An isoleucine on a strand, with an asparagine in the loop right after it, was the landmark of this site on a phospholipase from Actinomycetota. The binder was an 88-residue helical minibinder. Nothing here was measured at the bench: every structure and every effect on binding is a computational prediction.

Target sequence, possibly a single domain: MSHGRHTYADRPHPEYVVLDIGAQRGALIVHADPELHGIEVEISPRGRDDRRSHKEVLERSINGHPAYTAVFESLEAGTYTLWTHGEPRSRGVRIEPGELAELDWR

Starting binder: QRESRRSQMATTRRSRRRFDRLIEEFERLRREGDEEEEEVLEEMLELMQELRERMRELIAKGEPISLEMYFMYIILRDILEEEEEEQQ

Predicted starting complex, target first:
């Protein structure tokens, strides 16, 4: 009964999420192996390891082809660190204005 | 959100039907060992390029991109890269 009946606590479904890419903002898609399904990927600006937000690695299948991604739909342009389980996994990740960036952890 | 979202959804549905047909045909031809798979690969390349260009146009306009369109692009890209590596 939760499908299509959203409240303030609901998360959007991946198929309806759109990327907020603009002159001062970009988006980042992290590609993951299936073993990361359900794991939170954290992100923080360079030099501010204490300022983290997160996205869960979600599974989406299209015609029998699964993809496992964490999607950061709207990020200020800049340099970021990405984390799993509190450990840095990728540093120096650039988000440029107007960019859809990809980070391949597979 | 009004016309932009509706227009993108309609375009994505049309691309999705083409994507599904090509994927299913490719997998069938591959299982049966049919040499016609190269024609399907060429059509998949065309669709991948169309999706990439559409996404580039939307980005340039600052308009939203659906994740379904992006995933179709990625799946096609991965298949075509694997086929290219097999031919080297």
């Amino acid at each position: 009964m939760s499908h299509g009946r959203h409240t303030y606590a609901d998360r959007p479904h991946p198929e309806y999420v759109v990327l907020d890419i603009g002159a001062q903002r970009g988006a980042l898609i992290v590609h993951a192996d299936p073993e990361l399904h359900g794991i939170e990927v954290e992100i923080s600006p360079r030099g501010r390891d204490d300022r983290r937000s997160h996205k869960e690695v979600l599974e989406r299948s299209i015609n029998g082809h699964p993809a496992y991604t964490a999607v950061f739909e709207s990020l200020e342009a800049g340099t970021y660190t990405l984390w799993t389980h509190g450990e840095p996994r990728s540093r120096g990740v650039r988000i440029e204005p107007g960019e859809l960036a990809e980070l391949d952890w597979r | 959100q009004r016309e932009s979202r509706r227009s993108q959804m309609a375009t994505t549905r049309r691309s999705r039907r083409r994507f599904d047909r090509l994927i299913e045909e490719f997998e069938r031809l591959r299982r049966e060992g049919d040499e016609e798979e190269e024609e399907v690969l060429e059509e998949m390349l065309e669709l991948m390029q169309e999706l990439r260009e559409r996404m580039r146009e939307l980005i340039a306009k600052g308009e939203p991109i659906s994740l379904e369109m992006y995933f179709m692009y990625i799946i096609l890209r991965d298949i075509l890269e694997e086929e290219e590596e097999e031919q080297q």

At the start, the binder's first helix lay against that pair, target I62 and N63, and reached target H65. Its third helix crossed the target's strands, with Y70 and F71 in the middle and R77 and D78 paired with target E102 and R106. The loop before that helix sat by target V18. All swaps below are in the binder, and each variant was made from the current lead and compared with it.

The E24T and E27D variant was predicted to be a tighter binder than the starting design. Both positions in the first helix kept their hydrogen bonds, T24 to target N63 and D27 to target H65, and D27 also rested against that histidine. Shorter side chains may make the same bonds while giving up less freedom, though neither swap was tried alone. This became the current lead.

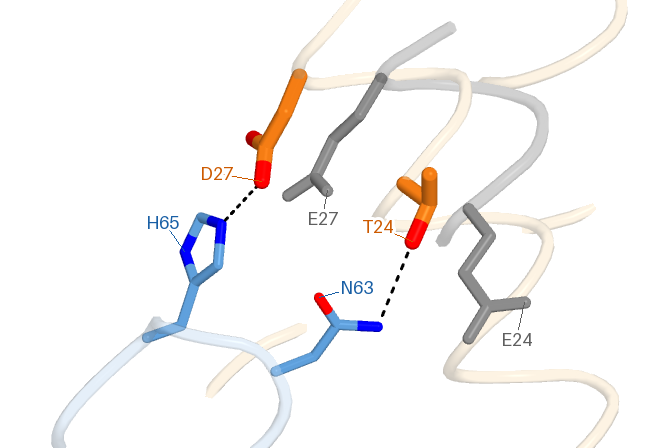
E24T and E27D beside target N63 and H65, with old side chains in gray, new ones in orange and target residues in blue. In every panel, a dashed line is a polar contact in that particular model; some don't hold up in repeat predictions, and the text doesn't count them.

Following D20N and E68D, the modelled complex was far less stable. In the first helix, N20 kept a backbone hydrogen bond to target N63 but lost the side-chain one. In the third, D68 formed a salt bridge with target R60, where E68 had only grazed the surface. Binder I65 also lost its backbone bond to target V17. The new charge pair evidently did not make up for the rest, and the lead stood.

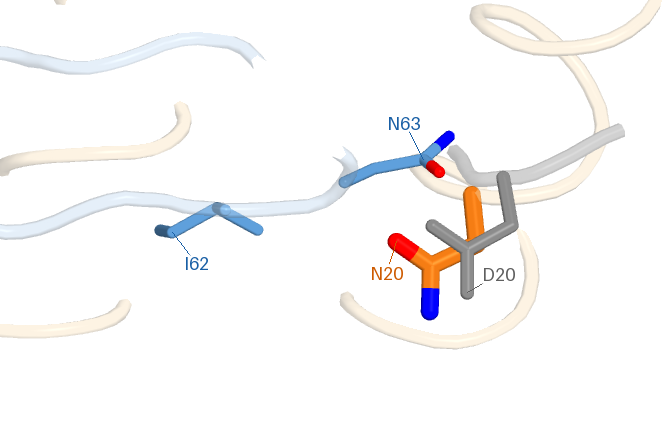
D20N with target I62 and N63.

Swapping in S66V and I75W gave a weaker predicted binder. Loop residue V66 still touched target Y16, and W75 met target I62 and H65 as the isoleucine had, but the whole binder shifted. Tryptophan may have been too bulky there, although the valine could share the blame. Neither was kept.

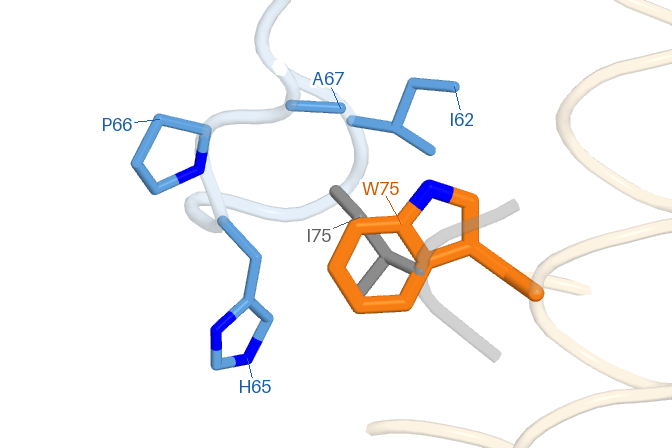
I75W with target I62, H65, P66 and A67.

D78N, late in the third helix, weakened computed binding. The aspartate had formed a salt bridge with target R106, which the neutral asparagine hardly reached. The negative charge seemed to be what mattered, and D78 stayed.

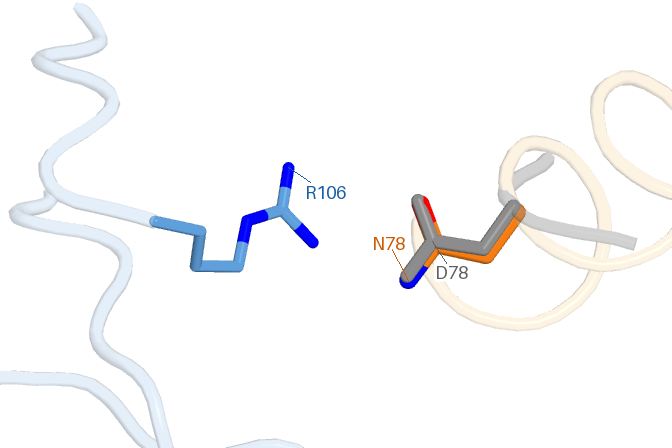
D78N with target R106.

The way I read the prediction, R16K with L67N was a large loss for binding. R16 had leaned on target I62, and L67, early in the third helix, had covered target P14 through V17. The variant could not be placed reliably on the target, so there were no new contacts to interpret, and it was dropped.

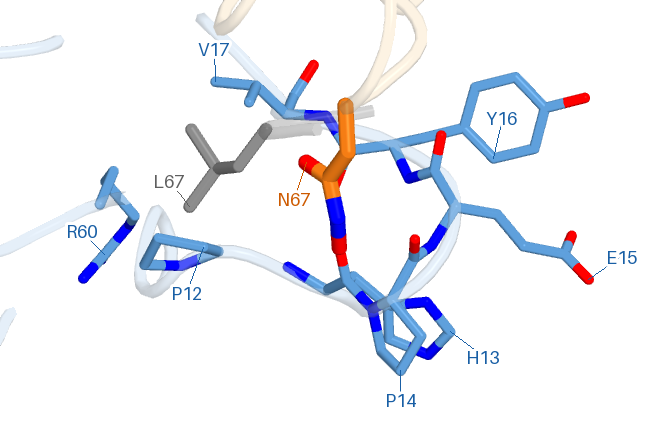
L67N with target P12 through V17 and R60.

In the R16M and P64A variant, the predicted interaction was weakened. M16 found no lasting partner in place of target I62. In the loop, A64 kept target V18 but lost the proline's contact with target Y16. Alanine may also have loosened a loop that proline stiffened, but either swap could be responsible. The lead was unchanged.

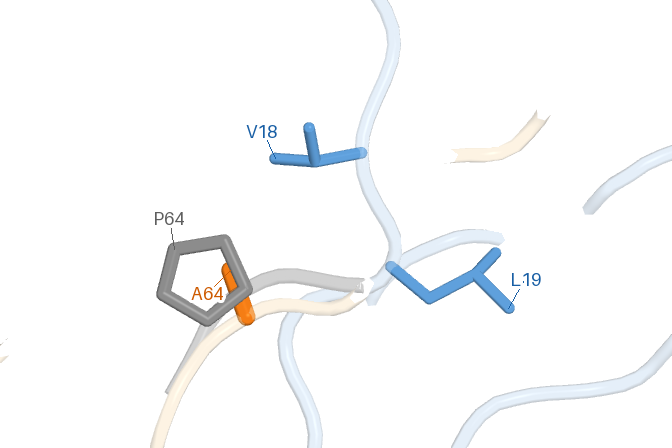
P64A with target V18 and L19, the old binder overlaid on the new pose.

I23T came out as likely tighter than the current lead. In the first helix, isoleucine had simply rested against target N63, whereas threonine hydrogen-bonded to it and touched target H65. A small hydroxyl side chain probably suited these polar neighbours better. Binder D20 gave up its side-chain bond to target N63 along the way, so that bond looked dispensable. I23T was carried forward.

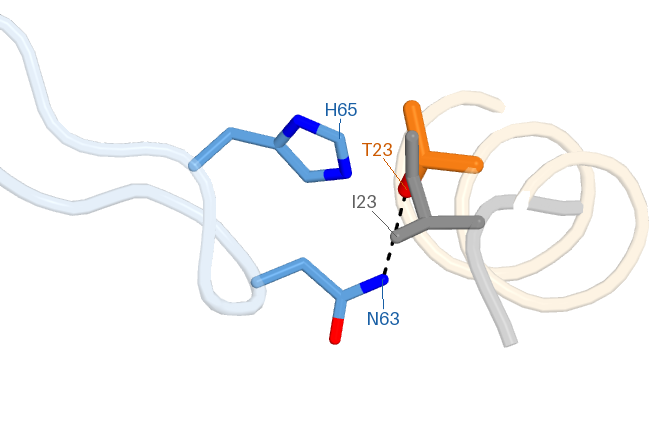
I23T with target N63 and H65.

Following Q8W and I74N, the complex was predicted to be about equally stable. Early in the first helix, W8 lost the glutamine's contact with target Y16. N74 only brushed target H31 and E102, where I74 had sat against the histidine. Binder Y70 picked up contacts with target H31, perhaps compensating. The lead stayed.

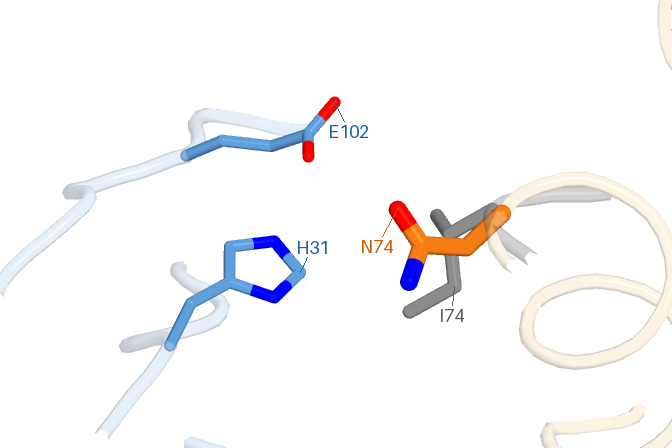
I74N with target H31 and E102.

With R16K and F19L swapped in, the binder was expected to be far weaker. Both original residues had lain against target I62 from the first helix, and both replacements lost it, leaving L19 on target N63 and K16 just skimming that asparagine. Uncovering the hydrophobic isoleucine is a plausible cause, though the swaps cannot be separated. Both were discarded.

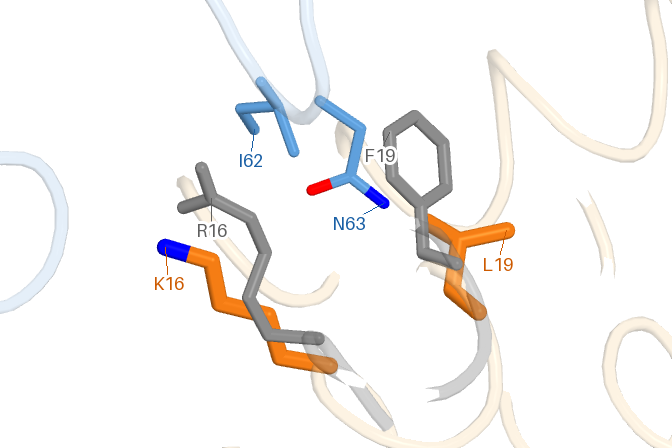
R16K and F19L with target I62 and N63.

P64V with R77K sharply weakened modelled binding. Proline had fitted against target Y16 and V18, while valine made only glancing contact with target V17 and L19. K77 kept the salt bridge to target E102, but binder E81 came close to the like-charged target D104. The loop contact was the more visible loss, which did not clear the lysine. The lead held.

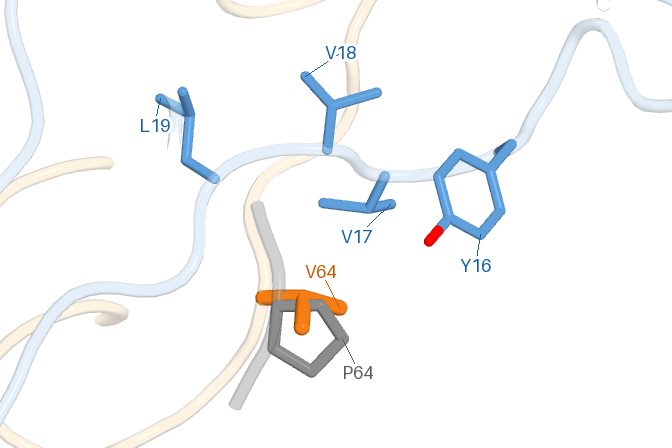
P64V with target Y16, V17, V18 and L19.

As I see it, L67E was a non-event for predicted binding. Leucine had made a backbone hydrogen bond to target V17 and nestled among target V17, L19 and V71. Glutamate traded all that for a hydrogen bond to target H13. The position apparently could work in more than one way, but L67 was retained.

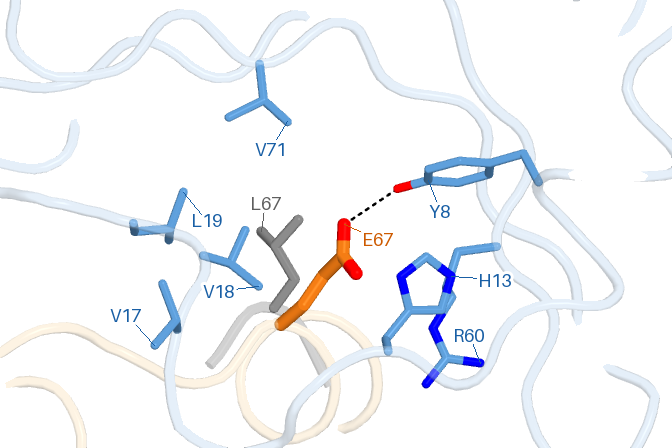
L67E with target H13, V17, L19 and V71.

In the L67I and Y70E variant, the computed interaction was greatly weakened. I67 kept target V17 but lost target L19 and V71. Y70 had lain on target I29 and L100 and donated a hydrogen bond to target E102. E70 kept only I29 and put a negative charge beside that glutamate, and the binder shifted. Since position 67 had tolerated a bigger change, I suspect Y70E, though it was not isolated. Neither went forward.

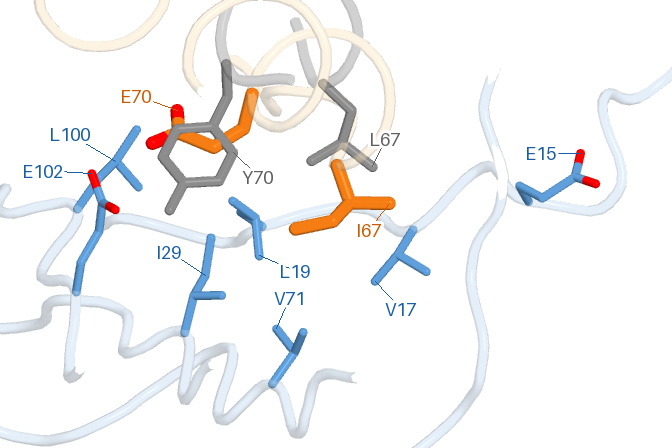
L67I and Y70E with target V17, L19, I29, V71, L100 and E102.

R77E was likely a looser binder than the current lead. The third helix's salt bridge to target E102 became a meeting of two negative charges, which should repel. New hydrogen bonds, from binder Y70 to target T69 and binder Y73 to target E102, may have softened the cost. R77 stayed.

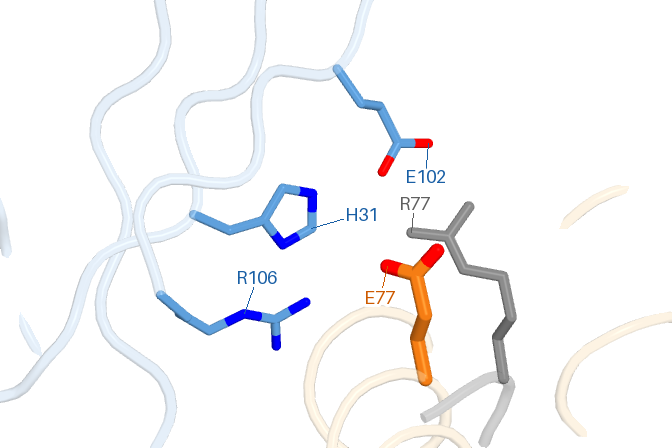
R77E with target H31, E102 and R106.

Following F71D and I75R, the predicted complex was much less stable. F71 had lain across target R60, A67 and T69, and I75 against target I62 and H65. No trustworthy placement emerged for the variant. Charging the hydrophobic middle of the third helix probably spoiled its binding face, and the pair was rejected.

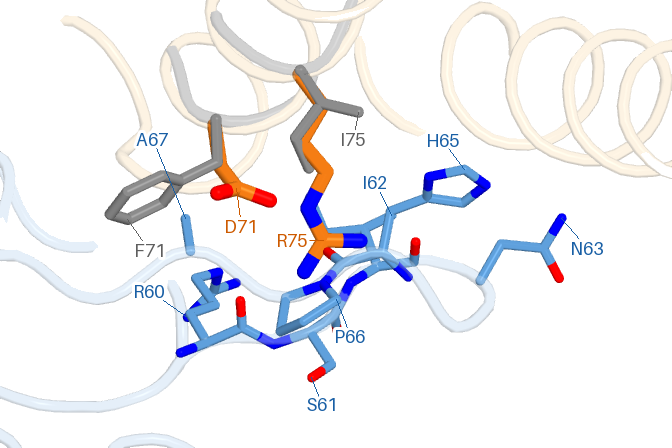
F71D and I75R with target R60, I62, H65 and A67, the variant overlaid on the earlier design's pose.

Swapping in R77K alone left a far weaker binder in the model. This time lysine held no steady contact with target E102 or anything else. Arginine's reach and broad guanidinium group may matter, but the contacts do not explain why keeping the charge fared worse than reversing it. The lead was kept.

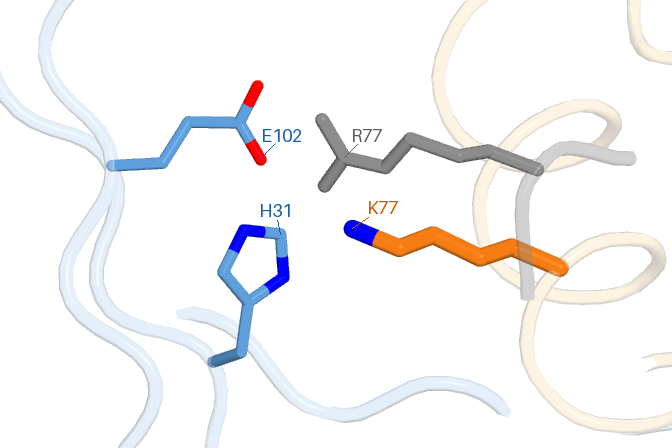
R77K with target H31 and E102.

Q8L with D78N weakened expected binding. L8 touched target Y16 just as glutamine had, while N78 made a hydrogen bond to target R106 in place of the salt bridge. This agreed with D78N alone and suggested that a neutral bond was a poor substitute. Neither swap was adopted.

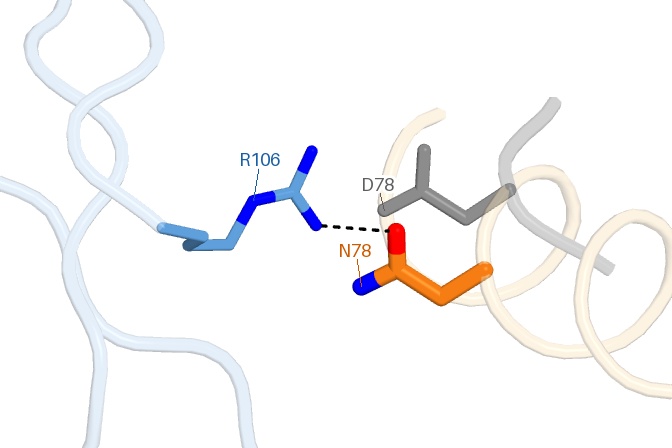
D78N with target R106.

To my eye, I65V with E68I was a gain for predicted binding. Loop residue I65 had only skirted the target, whereas V65 made a backbone hydrogen bond with target L19. E68 had sat near the like-charged target E15, and I68 instead settled against target E15 and I62. A better-seated loop, relief of repulsion and added hydrophobic contact could all have helped. This became the current lead.

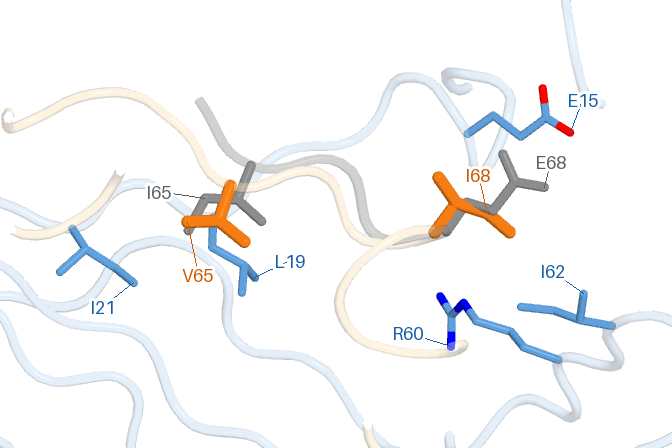
I65V and E68I with target E15, L19, I21, R60 and I62.

That variant was the best overall, carrying I23T, E24T, E27D, I65V and E68I. It was predicted to bind far better than the start, with a confidently modelled interface.

Final binder: QRESRRSQMATTRRSRRRFDRLTTEFDRLRREGDEEEEEVLEEMLELMQELRERMRELIAKGEPVSLIMYFMYIILRDILEEEEEEQQ

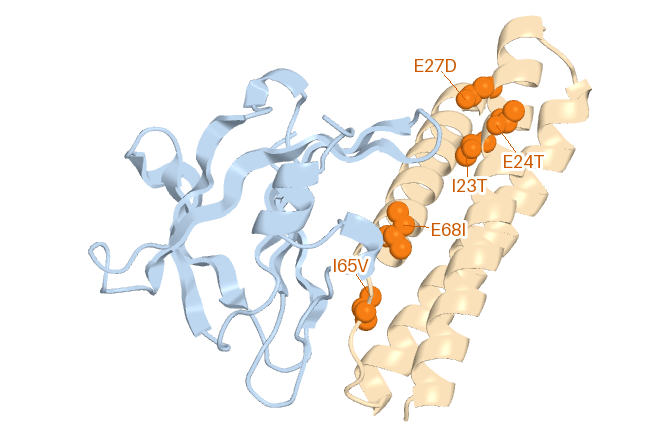
The final complex, with the target in pale blue, the binder in pale orange and the side chains changed from the start as orange spheres.

For this target, the predictions favored a hydrophobic centre with well-matched polar edges. Target I62 was covered by binder R16, F19, I68 and I75, while the aromatic Y70 and F71 lay across the strands, the tyrosine also hydrogen-bonding to target H31 and E102. Target N63 and H65 suited short polar side chains, namely T23, T24 and D27 on the binder. The loop did best with P64 on target V18 and the V65 backbone bonded to target L19. At the far end, target E102 called for arginine specifically at binder position 77, and target R106 for a negative charge at 78.

The things to avoid were acids facing target E102 and perhaps E15, lysine at binder position 77, and neutralizing D78. Charges at binder positions 71 and 75, tryptophan at 75, and replacing R16, F19 or P64 also looked unfavorable, though those were only tried in paired swaps. Binder positions 8, 67 and 74 each tolerated a substitution, but none of those changes improved predicted binding.